Target, a Streptomyces protein of peptidase inhibitor family I36: MHRRTTALALALAAASLSAAPASAEAAPTRERGAGDVCFYTQPGYTGASWCYRPPGYADVPAPLHDNAASFESNADVTVYAIDWVRPGQCLYRTIWTGDRSTNWEWRNKLDAVQSVRPTDCQAG

Starting antibody Fv: VH: QVQLVQSGAEVKKPGASVKVSCKAFGYTFTDYNIHWVRQAPGQGLEWVGWISPFSGVTNYAQKFQGRVTMTRDTSISTAYMELSRLRSDDTAVYYCARYDIDKSALDIWGQGTMVTVSS VL: DIQMTQSPSSVSASVGDRVTIACRASESIGISLNWYQQRPGKAPQLLIYAASNLQSGVPSRFSGSGSGTDFTLTINSLQPEDFATYYCQQDYTDTFTFGGGTKLEIK

Modelled complex:
């Protein structure tokens, strides 16, 4: 689901502006304090987006797979980004509540997200 | 260029409250969580908590739950920490620091604010 | 909370010496460990992040190593400006904790 962030208008707004989908007060959020970690294909929380809602495991879909240039967490729980480096080896990065990056160092690494620390991966 | 500038020293009596400010310069304030860390005279560093300037979400060390409130005003790029029901062992230098998720570290620190609680 | 134990609590050394400072976590924290330098009367400054990465502007005589529970900060060929207190800090859990500090004094 998209929180907000608008497909066709974003394409046109990429021509005009980084408007919209992000933080509209009127968004129909089910629980106060519960929220998403949203990933974006361009720096500055722009471009195509995908939002993970805890809990559980999720593979990151195209176009965000290995292509998340920015993110912002509005989740009320810690979330773990996962890089499946090769068979038998994985890395993870902790995303605390409220974390965000306008130009994320992990942009070419994001493969999956989950709400439980992946004990078989190394911090990386 | 990038810096955090804190409010001046405070002297308070036991039972009072203190509110320390931390103003950000040279970077986008809402992109980094702000942590507060204190240091009693001659002692080590003690983490107090953090606030997200974007959302206002906070996380406090258990020791300070119920006595600390962290807020921010994004229009002036300023974070605040208020500590209530002060006692003499709250005497410390209080630092704000910026958390850089890409390093997973506190990479920019304010100059510190001395808070003295004395009867 | 994860307890961080530094040793020694203080060390005396001379300019040109090699010094090692240890930090031990009460449970495994992977590489989620940072080092800070605090000169007398000044705010702490980030020195090393993620156990072994030097912060920008930090001289190459500083290095960090370790993973799990045991970490080391090494200073090769001490300089006068290196006499300070060094703190380790974990960000493995959402309750950050610092070590007690190691004061490095000129001999």

The site covers the target's strands and loops from Tyr92 to Glu105, with neighbors including Tyr45, Phe71, Arg117 and Ala123. Antibody residues are marked VH or VL and numbered sequentially along each chain; unmarked residues are the target's. All structures and outcomes here come from computed models of the interface, not from measurements. Each design is made from and compared with the reference, the best sequence so far.

## Design 1: VL 92

Problem: VL Tyr92 lies against Arg117 and hydrogen-bonds to it through both side chain and backbone. What does VL Tyr92Leu do?

Solution: It is expected to hurt. No reliable pose emerges, but leucine lacks the ring and hydroxyl that probably hold the arginine.

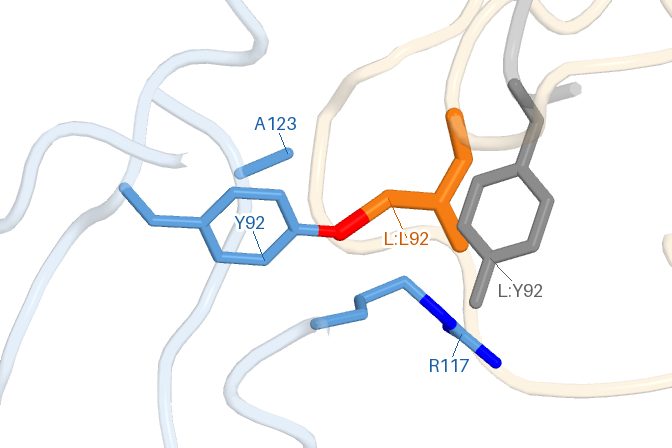
VL Tyr92Leu, with the old side chain gray, the new one orange, and target Tyr92, Arg117 and Ala123 blue. Here and below, any dashes link polar atoms that lie close in one sampled model; some don't hold up in repeat predictions, and the text doesn't count them.

## Design 2: VH 99

Problem: VH Tyr99, in CDR-H3, packs and hydrogen-bonds with Trp96. How does VH Tyr99Leu fare?

Solution: The calculation strongly disfavors it. The geometry is uncertain, though Trp96 plausibly needs an aromatic partner that can also hydrogen-bond.

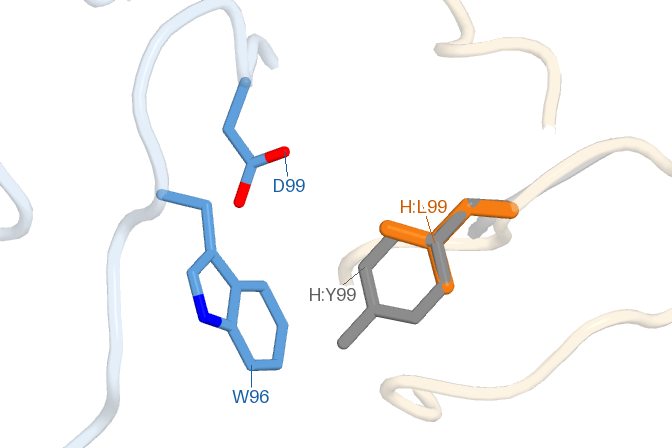
VH Tyr99Leu beside Trp96 and Asp99.

## Design 3: VH 104

Problem: VH Ser104, in CDR-H3, only grazes Arg93. What follows from VH Ser104Trp?

Solution: It is predicted to impair binding severely. There is no dependable pose to inspect; the indole may simply lack room.

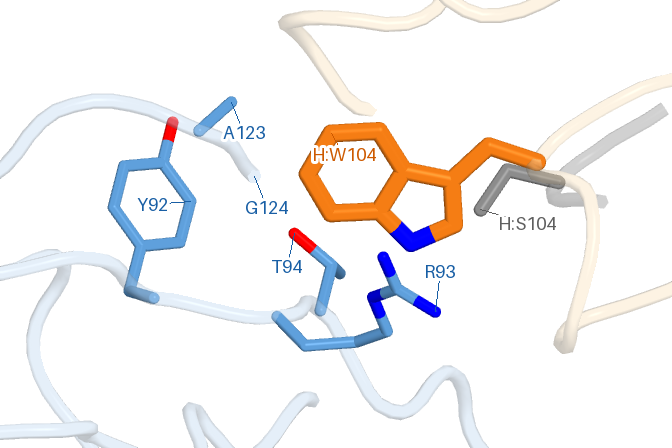
VH Ser104Trp near target Tyr92, Arg93 and Thr94.

## Design 4: VH 52 and 101

Problem: VH Ser52, in CDR-H2, rests on Gly98, while VH Ile101 contacts Phe71, Asp99 and Ser101. How do VH Ser52Asn and VH Ile101Thr perform together?

Solution: The pair is far inferior by the score. Without a trustworthy structure, neither mutation can be singled out.

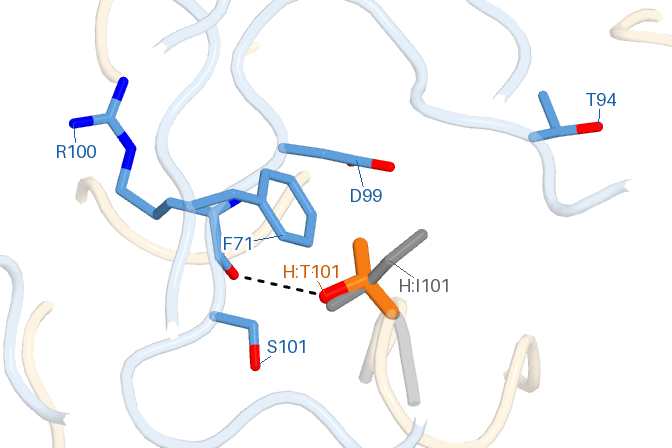
VH Ile101Thr among Phe71, Asp99 and Ser101.

## Design 5: VH 33 and 54

Problem: VH Asn33, in CDR-H1, hydrogen-bonds to Asp99 and the Thr97 backbone, and VH Phe54 leans on Arg100. What about VH Asn33His with VH Phe54Glu?

Solution: This combination is expected to hurt. Its contacts are unresolved, but histidine may fit the hydrogen bonds poorly, or glutamate may not replace a ring's packing.

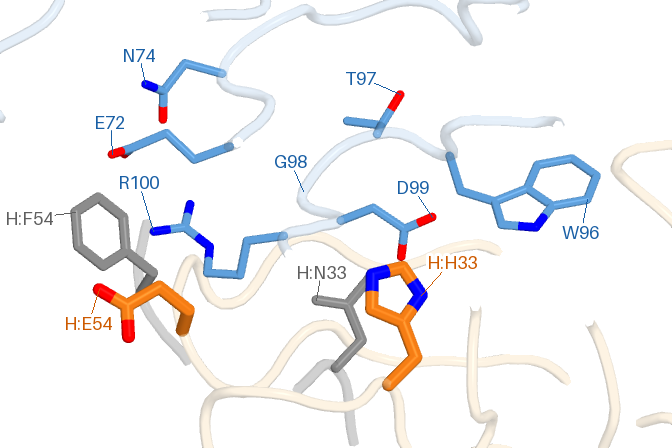
VH Asn33His and VH Phe54Glu with Thr97, Asp99 and Arg100.

## Design 6: VL 32

Problem: VL Ser32, in CDR-L1, scarcely reaches Ala123. What is the effect of VL Ser32Glu?

Solution: It is predicted to improve binding greatly and becomes the reference. The glutamate forms a salt bridge with Arg117, hydrogen-bonds to target Tyr92, and packs against that ring and Ala123. Some VH contacts also shift, but added reach and complementary charge are the likely explanation.

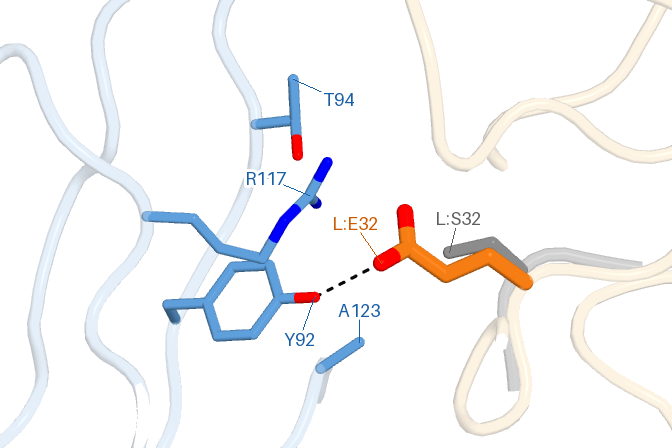
VL Ser32Glu with target Tyr92, Arg117 and Ala123.

## Design 7: VH 54 and VL 32

Problem: VH Phe54 meets Arg100, and VL Glu32 engages target Tyr92, Arg117 and Ala123. How do VH Phe54Ile and VL Glu32Asp compare?

Solution: They are strongly disfavored by the calculation. Isoleucine still touches Arg100, but aspartate loses the salt bridge and hydrogen bond, and VH Asn33 no longer bonds to Asp99. The acid is probably too short, although isoleucine may share the cost.

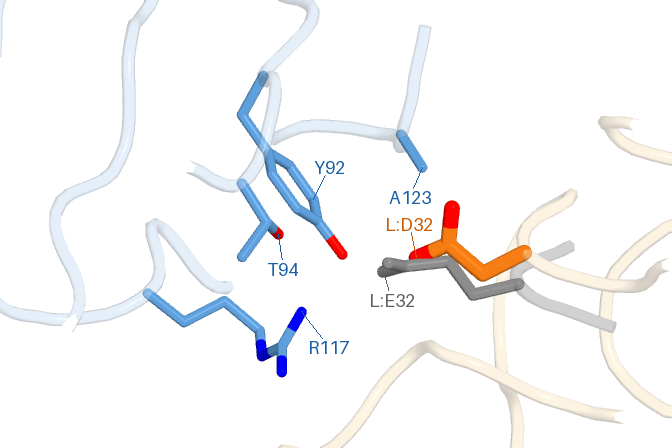
VL Glu32Asp with target Tyr92, Arg117 and Ala123.

## Design 8: VH 33 and VL 91

Problem: VH Asn33 bonds to Asp99 and the Thr97 backbone, while VL Asp91, in CDR-L3, brushes Trp96. What happens with VH Asn33Lys and VL Asp91Tyr?

Solution: The design is superior by the score, and both mutations enter the reference. Lysine keeps the backbone bond, packs along Gly98 and Asp99, and forms a salt bridge with the latter. Tyrosine hardly meets Trp96, so the charge pair is the likelier cause, though it is not tested alone.

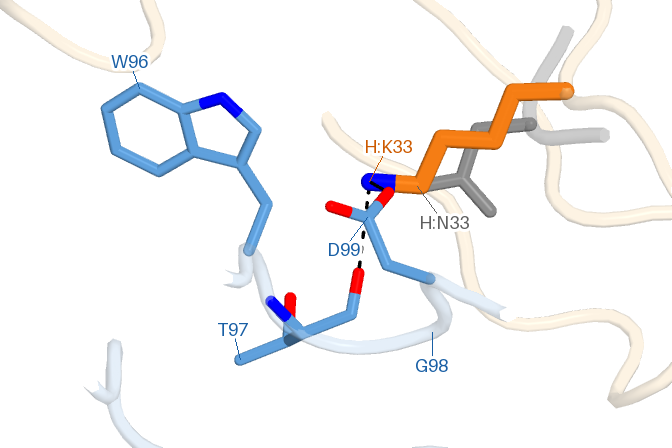
VH Asn33Lys beside Thr97, Gly98 and Asp99.

## Design 9: VH 52 and 54

Problem: VH Ser52 now hydrogen-bonds to the Gly98 backbone, and VH Phe54 contacts Glu72, Gly98 and Arg100. What do VH Ser52Asn and VH Phe54Tyr do?

Solution: They are expected to hurt considerably. Asparagine preserves serine's contacts, while tyrosine retains only Arg100. The larger side chains may crowd CDR-H2 around Gly98.

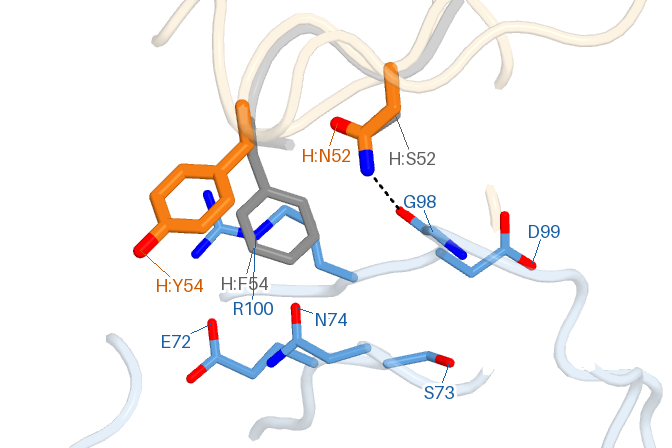
VH Ser52Asn and VH Phe54Tyr near Glu72, Gly98 and Arg100.

## Design 10: VH 33 and VL 94

Problem: VH Lys33 pairs with Asp99 and bonds to the Thr97 backbone; VL Asp94 sits against Trp96. How do VH Lys33Val and VL Asp94Gly fare?

Solution: Together they are predicted to impair binding sharply. Both new residues make only marginal contact, and VH Thr30 and VH Asp31 lose polar links to Arg100. Shortening these side chains apparently loosens the center of the interface.

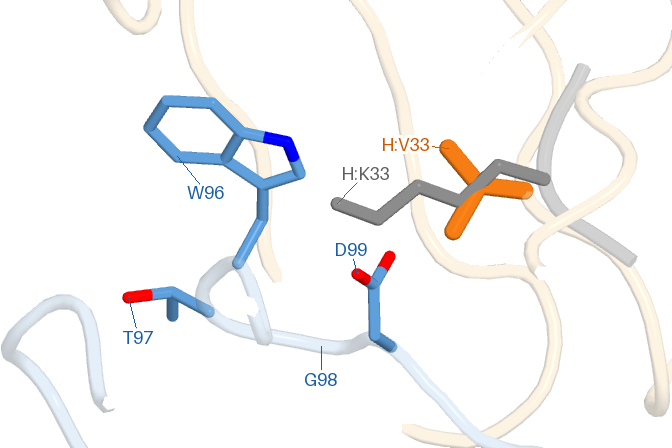
VH Lys33Val beside Thr97, Gly98 and Asp99.

## Design 11: VH 54 and 101

Problem: VH Phe54 touches Glu72, Gly98 and Arg100, and VH Ile101 lies on Asp99 and Ser101. What comes of VH Phe54Leu with VH Ile101Trp?

Solution: By the score, this design is far inferior. The pose is unreliable; tryptophan's bulk, the missing phenyl ring, or both could be responsible.

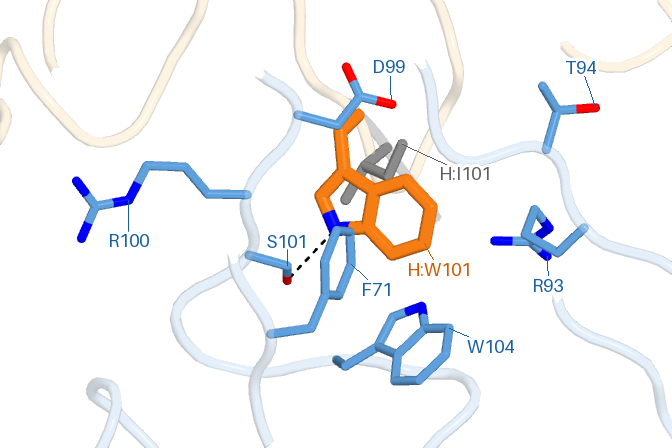
VH Ile101Trp among Phe71, Asp99 and Ser101.

## Design 12: VH 101 and VL 30

Problem: VH Ile101 contacts Asp99 and Ser101, whereas VL Gly30 has no consistent partner. What about VH Ile101Thr with VL Gly30Asp?

Solution: The calculation favors the pair, which joins the reference. Threonine fits against Phe71, Asp99 and Arg100, hydrogen-bonding to the Arg100 backbone. Aspartate contacts Gln122 and bonds to the Ala123 backbone, while VH Asp102 gains hydrogen bonds to Arg93 and Ser101. Either mutation may help by satisfying backbone polar groups. Threonine's acceptance here casts suspicion on VH Ser52Asn in Design 4, although the backgrounds differ.

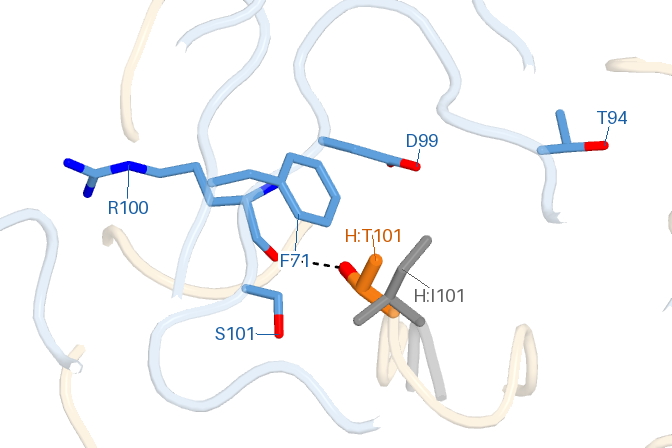
VH Ile101Thr with Phe71, Asp99 and Arg100.

## Design 13: VL 31 and 94

Problem: VL Ile31 rests against Ala123, and VL Asp94 against Trp96. How do VL Ile31Met and VL Asp94Tyr perform?

Solution: They are expected to hurt. Methionine additionally reaches Gly124 and tyrosine bonds to Thr97, but VH Tyr99 loses its hydrogen bond to Trp96. That loss may outweigh the additions.

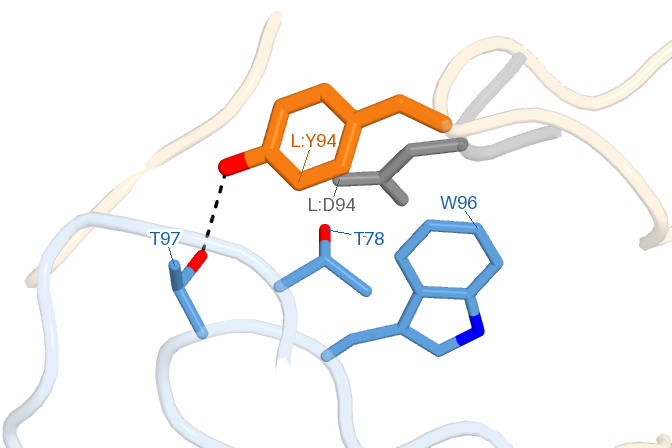
VL Asp94Tyr near Trp96 and Thr97.

## Design 14: VH 52

Problem: VH Ser52 touches Gly98 and bonds to its backbone. What does VH Ser52Gly do?

Solution: Predicted binding is essentially unchanged, and the reference stays. Glycine makes no persistent contact, suggesting that smallness matters more here than the hydroxyl.

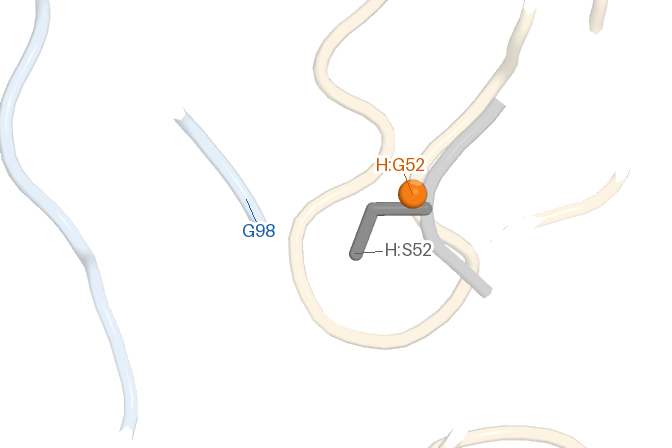
VH Ser52Gly beside Gly98.

## What the target wants

The best overall is Design 12: VH: QVQLVQSGAEVKKPGASVKVSCKAFGYTFTDYKIHWVRQAPGQGLEWVGWISPFSGVTNYAQKFQGRVTMTRDTSISTAYMELSRLRSDDTAVYYCARYDTDKSALDIWGQGTMVTVSS VL: DIQMTQSPSSVSASVGDRVTIACRASESIDIELNWYQQRPGKAPQLLIYAASNLQSGVPSRFSGSGSGTDFTLTINSLQPEDFATYYCQQYYTDTFTFGGGTKLEIK

It carries VH Asn33Lys, VH Ile101Thr, VL Gly30Asp, VL Ser32Glu and VL Asp91Tyr, and is predicted to bind far better than the start.

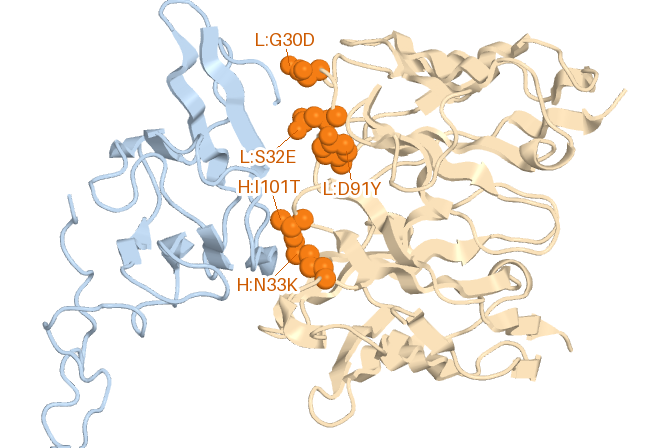
The final complex, with the target pale blue, the antibody pale orange and the mutated side chains as orange spheres.

The predictions favor complementary charges with enough reach: most clearly glutamate at VL 32 for Arg117, and probably lysine at VH 33 for Asp99. They also favor tyrosines at VH 99 and VL 92, against Trp96 and Arg117 respectively. Paired mutations give less direct support for backbone hydrogen bonds from VH Thr101 and VL Asp30, and for keeping VH Phe54 on Arg100 and VL Asp94 on Trp96.

The calculations argue against leucine in place of either tyrosine, tryptophan at VH 104 and, more tentatively, bulk at VH 52 or VH 101, short side chains at the salt bridges, and new contacts that disturb the hydrogen bond to Trp96.